# Shaping a minibinder against a DUF2845 protein

Our target is a DUF2845 domain-containing protein from Pseudomonadota: MPILFCVAIVSVAHAQGRSLPAGALREGTLANEKLIRDAKIGVAAKVAVLGCSKPETLQPFVLAAPTGKIGSRHWKEQWVIGGCGKTYPITIDFMEDGQNAAIWTIRDR

We start from this 70-residue minibinder: QYGFKLSKRERKIYNRFMREAEKRGLLEKASLEEAAKLFLEVVEKEGFSEEEKFKIFFAILKAIEKRRKQ

Modelled complex:
């Protein structure tokens, strides 16, 4: 049963062989599967507002490693969204909520 | 989530989207592409900022997700 509103963005794991964006520490995401699904909704909304209704690829990068105590750590990623002949770098702040989940916030930079 | 509090002007657009989406059958099985295309159509020439558009469309997507979980 699909839990998520059918997001067209393909699996995060399809990132391949690209150079790191400026400021990135490494390719990949520290978010778990549920957090990825939840944040994709916000990213889809952001990319649509920027003019692309058909995001097709997602490449995640870690910009800042987690800091803070376990259960309340926070970190920053950049999700590079490919679609509509362009790329859309979306910066996301993540913070653990103390309940084995996390809060995400899209930043303008 | 902060994106749920819409101004009166924003809520009118939200409601217009939801009415049109229901008419087209999009609330049950829409792809993101279909929902996004309709949203961009509905907000065209309305003069909202990027932040306002994001807030409205995020609220729309969350509402659709919630309906499908019921």
């Amino acid at each position: 049963m699909p839990i998520l509103f059918c997001v067209a963005i393909v699996s995060v794991a399809h990132a391949q062989g690209r150079s790191l964006p400026a400021g990135a520490l490494r390719e990949g995401t520290l978010a778990n599967e549920k957090l990825i699904r939840d944040a994709k909704i916000g990213v889809a909304a952001k990319v649509a507002v920027l003019g692309c209704s058909k995001p097709e690829t997602l490449q995640p990068f870690v910009l800042a490693a987690p800091t803070g105590k376990i259960g309340s750590r926070h970190w920053k990623e950049q999700w590079v969204i490919g679609g509509c002949g362009k790329t859309y770098p979306i910066t996301i702040d993540f913070m653990e909520d103390g309940q084995n989940a996390a809060i995400w916030t899209i930043r303008d930079r | 989530q902060y994106g749920f509090k819409l101004s009166k002007r924003e809520r009118k657009i939200y409601n217009r989207f939801m009415r049109e989406a229901e008419k087209r059958g999009l609330l049950e099985k829409a792809s993101l592409e279909e929902a996004a295309k309709l949203f961009l159509e509905v907000v065209e020439k309305e003069g909202f900022s990027e932040e306002e558009k994001f807030k409205i469309f995020f609220a729309i997507l969350k509402a659709i997700e919630k309906r499908r979980k019921q």

Let's get to know the site. At its center, a target helix presents a largely hydrophobic face made of Ile41, Gly42, Ala44, Ala45, Ala48 and Val49, bordered by Asp38 and Lys46. On one side lies a strand carrying Trp104, Thr105 and Ile106, and on the other a loop with Ser53, Lys54 and Pro55.

The binder's third helix covers the central face with Phe54, Phe57, Phe58 and Leu61. Its second helix meets the target loop through Leu32, Glu33 and Ala36.

Each design adds mutations to the best one so far, which I'll call the template. Nothing here is measured: the structures are computed, and every effect on binding is a prediction from a model's assessment of the interface.

## The third helix and its surroundings

We begin with Phe58Leu and Leu61Ile, which are predicted to impair binding severely. In the template, Phe58 rests against target Ile41, Gly42 and Trp104, and Leu61 against target Phe5, Ile41 and Ala45. Both replacements stay hydrophobic, yet the binder can no longer be placed reliably. Removing a ring and adding a beta-branched residue a turn away may together spoil the fit.

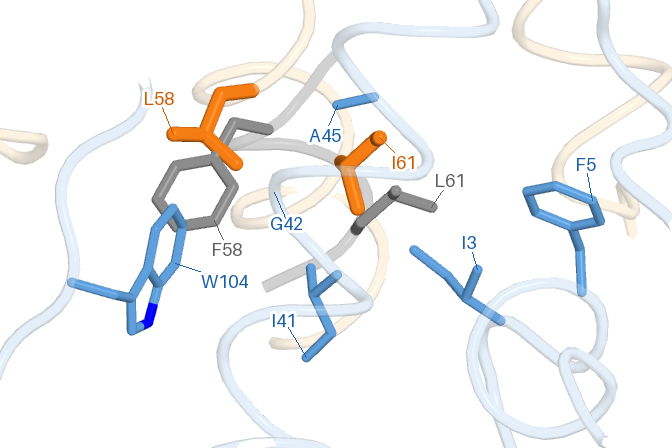
Phe58Leu and Leu61Ile near target Phe5, Ile41, Ala45 and Trp104, with old side chains in gray, new ones in orange and target residues in blue. These views use one predicted model apiece and draw its polar contacts as dashes; the discussion ignores those that don't recur across predictions.

Next, Lys37His with Phe58Asn gives a large predicted loss. Lys37, on the binder's second helix, only grazes target Ser53, so I suspect the polar asparagine, a poor partner for target Ile41 and Trp104. With no dependable model of the complex, that remains an inference.

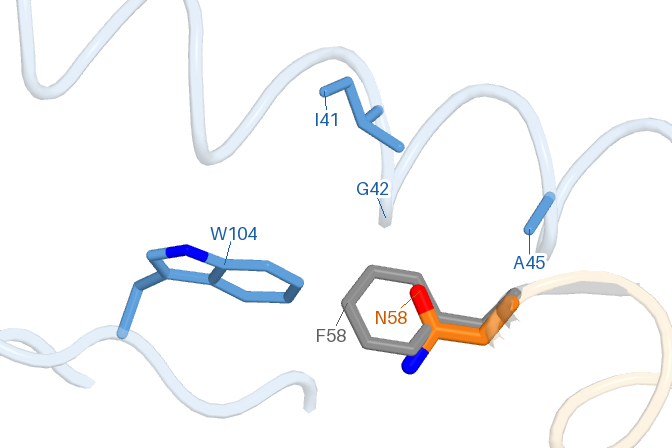
Phe58Asn, overlaid on the template's pose, beside target Ile41, Gly42, Ala45 and Trp104.

Lys53Tyr with Phe58Leu is predicted to weaken binding greatly. The binder's Lys53 lies against target Val49, and a rigid ring may fit there less easily than a flexible chain. The new placement is too uncertain to tell us.

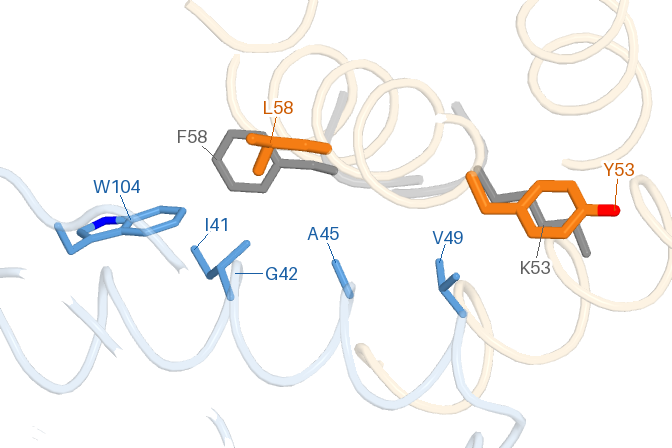
Phe58Leu and Lys53Tyr with target Ile41, Ala45, Val49 and Trp104.

Glu33Tyr with Phe58Leu also brings a large predicted loss. The binder's Glu33 sits against target Ser53 and Lys54, so tyrosine removes a negative charge beside a lysine. Again no clear pose emerges, and because Phe58Leu has had a partner each time, we can't isolate its share.

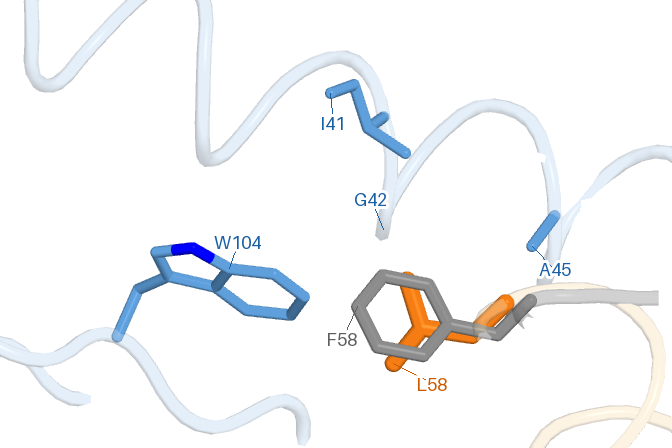
Phe58Leu facing target Ile41, Gly42, Ala45 and Trp104.

With Phe58Met and Lys62Pro, predicted binding falls sharply. The binder's Lys62 only brushes target Ile41, but proline lacks the backbone hydrogen that a helix needs for its hydrogen bonds. A distorted third helix, along with the lost ring at 58, could explain why this design finds no convincing position.

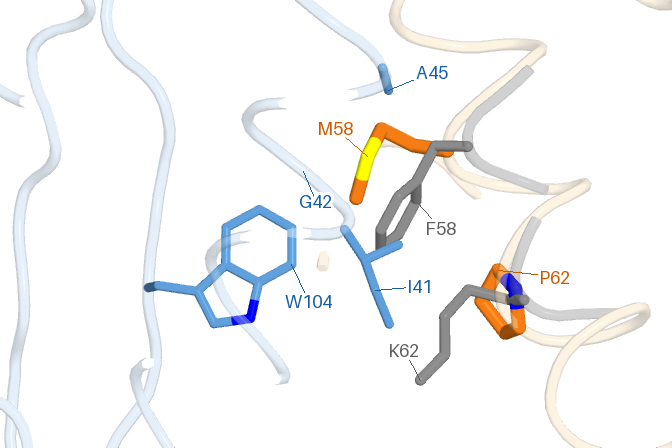
Phe58Met and Lys62Pro near target Ile41, Gly42, Ala45 and Trp104.

Now take Glu33Asp and Phe58Lys: a large predicted loss, with the docking unresolved. Aspartate shortens the binder's reach toward target Ser53 and Lys54. Lysine puts a charge where phenylalanine meets target Ile41 and Trp104, and burying it would probably be costly.

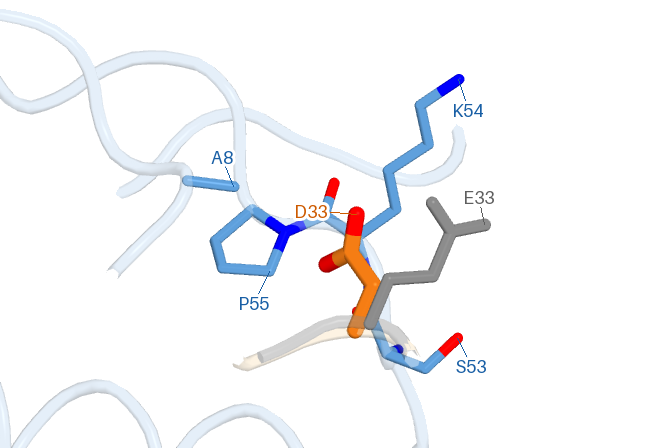
Glu33Asp, overlaid on the template's pose, beside target Ser53, Lys54 and Pro55.

Leu61Val and Lys62Trp are predicted to impair binding heavily. Valine may fall short of target Phe5, Ile41 and Ala45, which leucine reaches, while tryptophan adds bulk at the edge near Ile41. The new contacts can't be trusted, and the starting sequence remains our template.

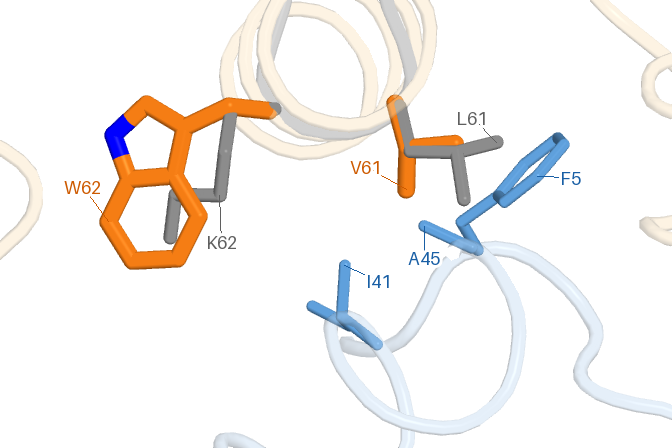
Leu61Val and Lys62Trp, overlaid on the template's pose, with target Phe5, Ile41 and Ala45.

## The second helix and the target loop

Gly3Asn with Ala36Phe is predicted to improve binding. Position 3, in the binder's opening loop, has no lasting contact before or after. At 36, alanine meets only target Ser53, whereas phenylalanine also reaches Ala48 and Val49. Covering that hydrophobic patch is the likelier source of the gain, though the mutations aren't tested apart.

The binder also shifts. Its Leu32 trades target Ala44 for Ser53, and its Glu65 no longer sits near the like charge of target Asp38. This design becomes the template.

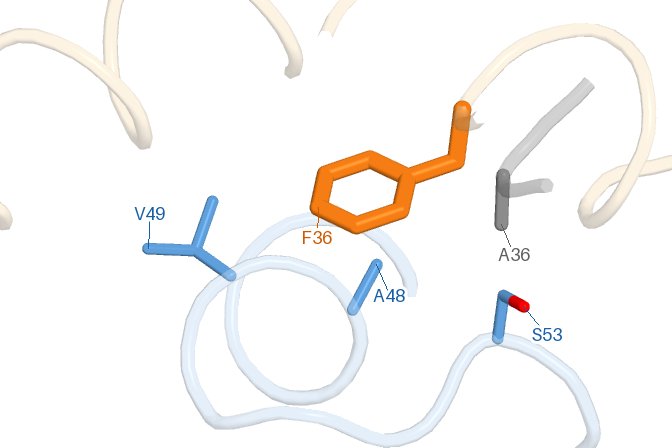
Ala36Phe with target Ala48, Val49 and Ser53.

From there, Gln1Gly and Glu33Ile give a predicted loss. Binder residue 1 merely swaps a glancing contact with target Asp97 for another with Ile103. Isoleucine at 33 still lies against target Ser53 and Lys54, but it can't make glutamate's salt bridge to Lys54. That suggests the charge contributes something beyond packing.

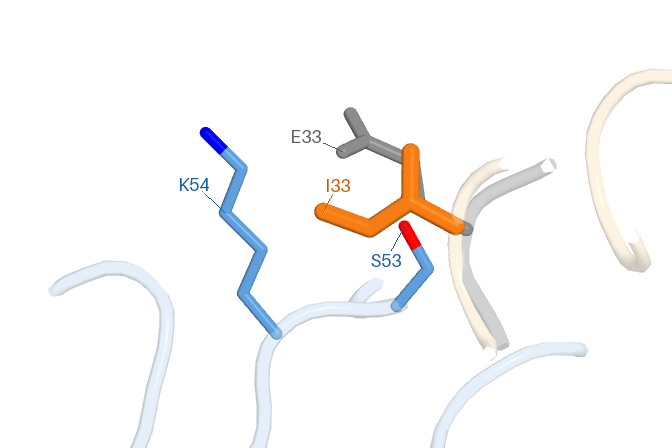
Glu33Ile beside target Ser53 and Lys54.

For Leu32Gln with Phe54Trp, the predicted loss is large, and the binder docks differently. Residue 32 leaves target Ser53 and Pro55 for the strand, where glutamine hydrogen-bonds to the backbone of Trp104 and Ile106. Residue 54 leaves target Gly42, Ala45, Lys46 and Ile106 for Ile41, Ala44, Ser53 and Pro55. Notice that new hydrogen bonds need not make up for an abandoned hydrophobic fit.

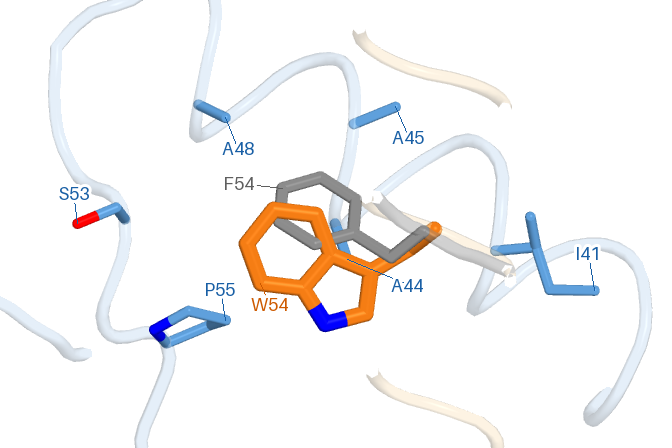
Phe54Trp, with the template overlaid on the new pose, near target Ile41, Ala44, Ser53 and Pro55.

## The opening loop and the target strand

Tyr2Glu and Glu33Gln are predicted to impair binding severely, leaving no reliable arrangement. In the template, Tyr2 lies against target Ile103 and Trp104, hydrophobic neighbors that may suit a carboxylate poorly. Glutamine at 33 also gives up the charge that pairs with target Lys54.

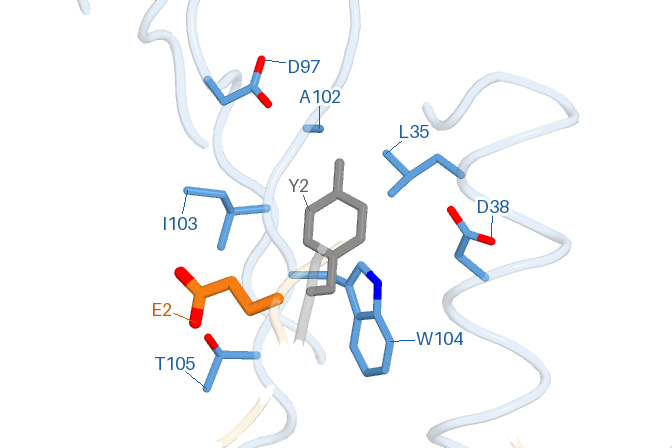
Tyr2Glu, overlaid on the template's pose, near target Asp38, Asp97, Ile103 and Trp104.

Tyr2Gln and Glu65Asp produce a predicted gain. Glutamine keeps the contact with target Trp104 while letting go of Ile103, so position 2 can do without a ring. On the third helix, Glu65 only skims target Ile41, whereas aspartate settles against it and forms a salt bridge with target Arg37. Either mutation could be responsible, and both enter the template.

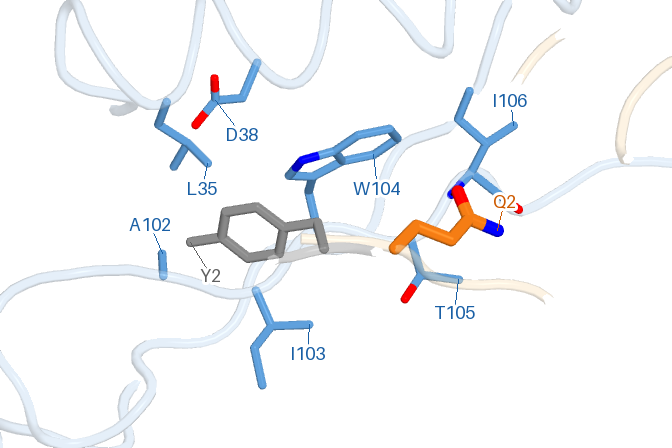
Tyr2Gln alongside target Ile103, Trp104, Thr105 and Ile106.

Predicted binding drops steeply with Gln2Met and Phe58Ile. Methionine stays on target Trp104 and adds Thr105. Isoleucine, however, loses target Ile41 and Trp104, touching just Gly42 and Ala45. Its branch close to the backbone may keep it from spanning the target's helix and strand.

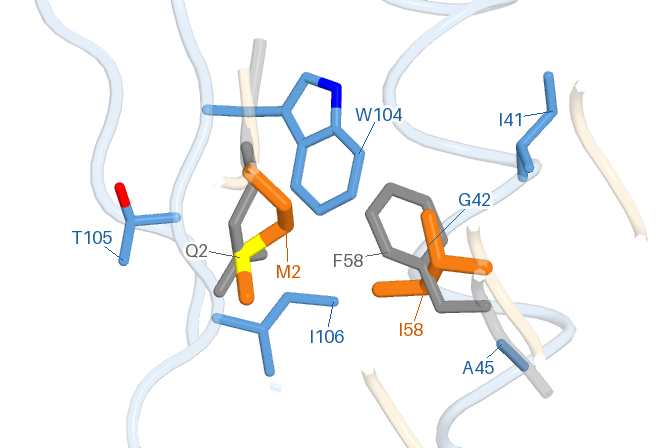
Phe58Ile and Gln2Met with target Ile41, Gly42, Ala45, Trp104 and Thr105.

## The face of the target helix

Leu61Phe with Asp65Lys is predicted to impair binding. Leucine contacts target Ile3, Ala44 and Ala45, while the larger ring meets Ile41 instead. Lysine at 65 keeps target Ile41 but forfeits the salt bridge to Arg37. Elsewhere, binder Phe58 gains target Ala45, binder Glu50 loses target Val49, and binder Lys69 escapes the like charge of Arg37. The losses apparently outweigh the gains.

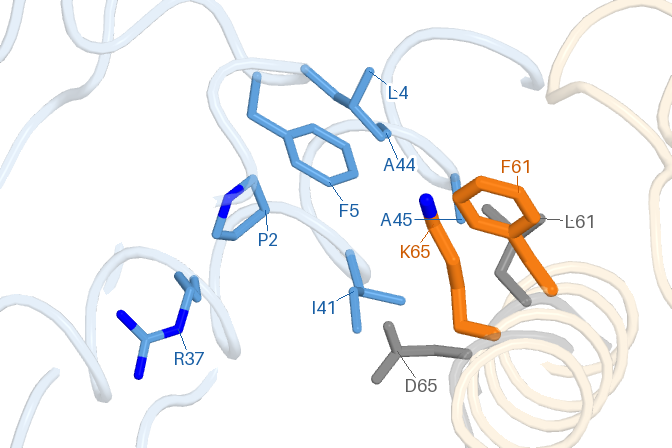
Leu61Phe and Asp65Lys near target Arg37, Ile41, Ala44 and Ala45.

Lys53Arg and Phe54Met come out as a predicted loss. Arginine preserves the contact with target Val49. Methionine keeps target Ala45 and Lys46 and adds Gly42, but no longer reaches Ile106. That reach may matter, since the design falls behind even with a new salt bridge from binder Glu50 to target Lys46.

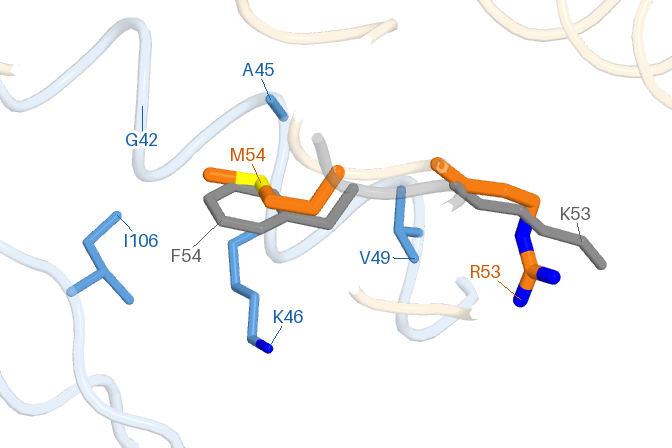
Phe54Met and Lys53Arg with target Gly42, Ala45, Lys46, Val49 and Ile106.

Combine Leu32Phe with Phe58Ala and we get a large predicted loss. Alanine touches only target Ala45, giving up Ile41, Gly42 and Trp104. The binder adopts another pose, with residue 32 moving from target Ala44, Ser53 and Pro55 to Gly42, Trp104 and Ile106. One reading is that the new ring takes over space vacated by the old one.

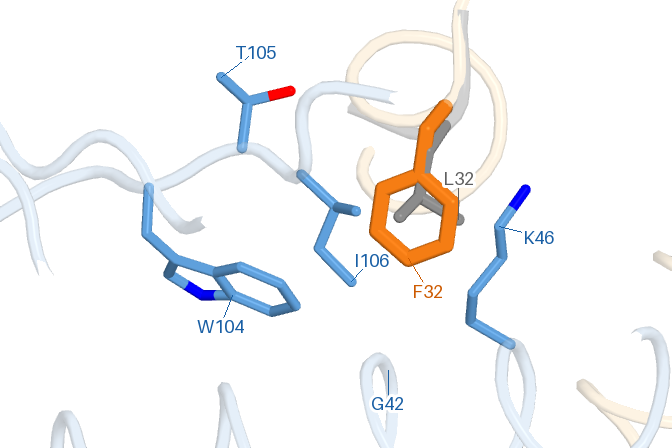
Leu32Phe, with the template overlaid on the new pose, near target Gly42, Trp104 and Ile106.

Phe36Met and Phe54Glu are predicted to weaken binding greatly. Methionine holds target Ala48 and Val49 but loses Ser53. Glutamate forms a salt bridge with target Lys46 while losing Ala45 and Ile106. Here too, a charge pair seems a poor substitute for hydrophobic coverage.

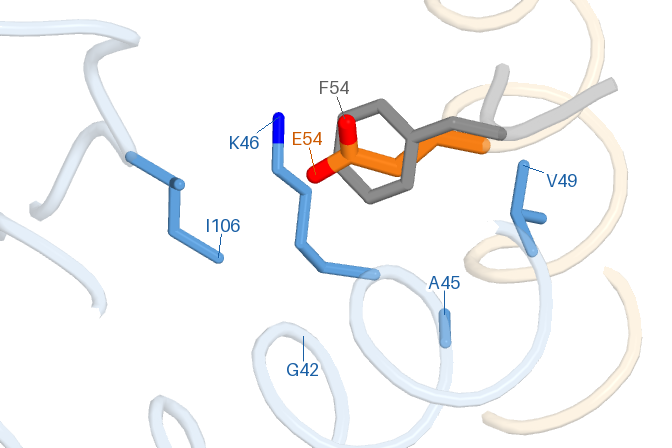
Phe54Glu beside target Ala45, Lys46 and Ile106.

Ser31Thr and Phe58Leu are predicted to improve binding. In a binder loop, Ser31 has no consistent contact, and threonine just brushes target Leu4. Leucine at 58 retains target Ile41 and Trp104 and exchanges Gly42 for Ala45. Binder Lys69 also ends up clear of target Arg37's like charge. Both mutations join the template.

You'll remember Phe58Leu from three large predicted losses. Both the template and the partner mutation differ now, and the contacts don't tell us which difference matters.

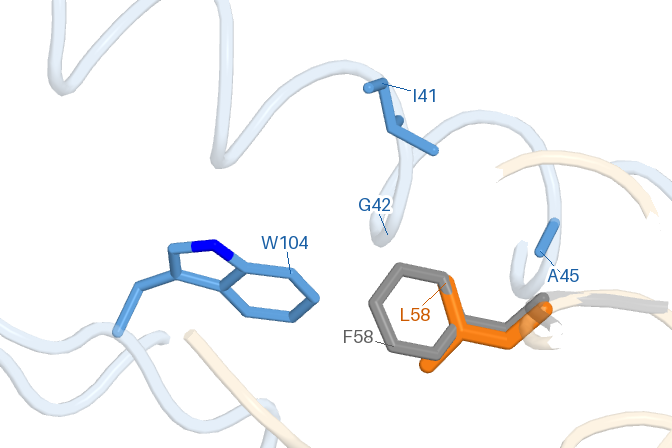
Phe58Leu among target Ile41, Gly42, Ala45 and Trp104.

Leu58Arg with Leu61Glu brings a large predicted loss, and no credible docking. The template's Leu58 covers target Ile41, Ala45 and Trp104, and its Leu61 covers Ala44 and Ala45. Charged side chains would have to shed water to sit on that surface, probably with little in return.

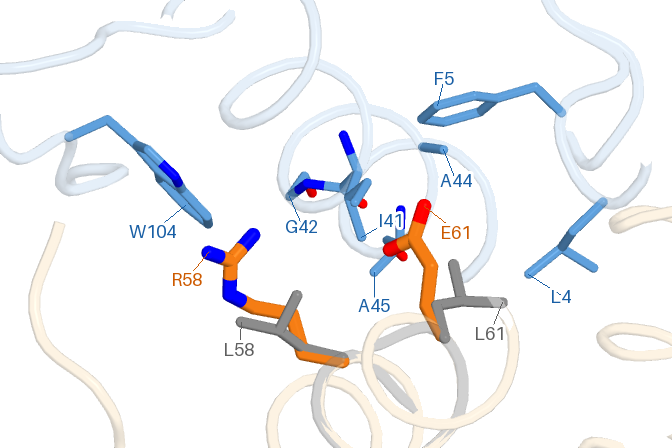
Leu58Arg and Leu61Glu, overlaid on the template's pose, near target Ile41, Ala44, Ala45 and Trp104.

## The whole interface

The best design overall is the template that gains Ser31Thr and Phe58Leu: QQNFKLSKRERKIYNRFMREAEKRGLLEKATLEEAFKLFLEVVEKEGFSEEEKFKIFLAILKAIDKRRKQ

It also carries Tyr2Gln, Gly3Asn, Ala36Phe and Glu65Asp, and shows a large predicted gain over the start, with a confidently modelled interface. Its Gln2 hydrogen-bonds backbone to backbone with target Trp104, and also bonds to the backbone of Ile106. Its Asp65 still touches target Ile41, though the Arg37 salt bridge isn't evident in this model.

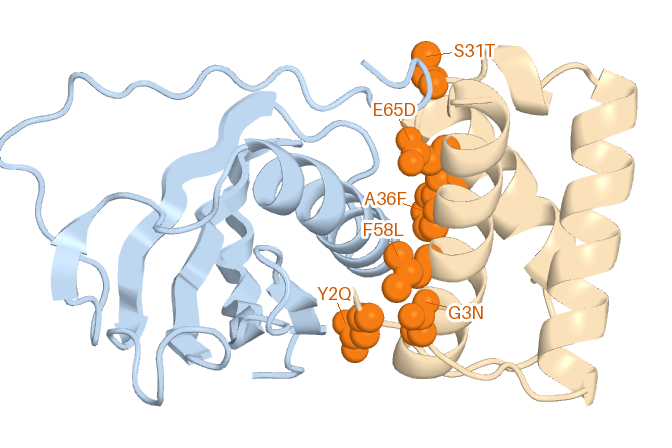
The final complex, with the target in pale blue, the binder in pale orange and side chains that differ from the start as orange spheres.

So what does this target want? Remembering that the mutations all come in pairs, the predictions favor a hydrophobic stripe along the binder's third helix. Phe54 spans target Ala45, Lys46 and Ile106. Phe57, never varied, covers target Ala45 and Ala48, and Leu61 fits over Ala44 and Ala45. Position 58 does best reaching both target Ile41 and Trp104, with phenylalanine or, in a suitable background, leucine.

Around that stripe, the predictions favor Phe36 over target Ala48 and Val49, Leu32 by target Pro55, and Glu33 beside target Lys54. They also favor the pairing of a neutral Gln2 along the target strand with Asp65 near target Ile41.

They argue against charged or polar residues in the stripe, proline in the third helix, beta-branched residues at 58 or 61, and bulkier side chains at 32, 54 or 61. Above all, they favor keeping the hydrophobic center covered, even when giving up part of it would buy a salt bridge.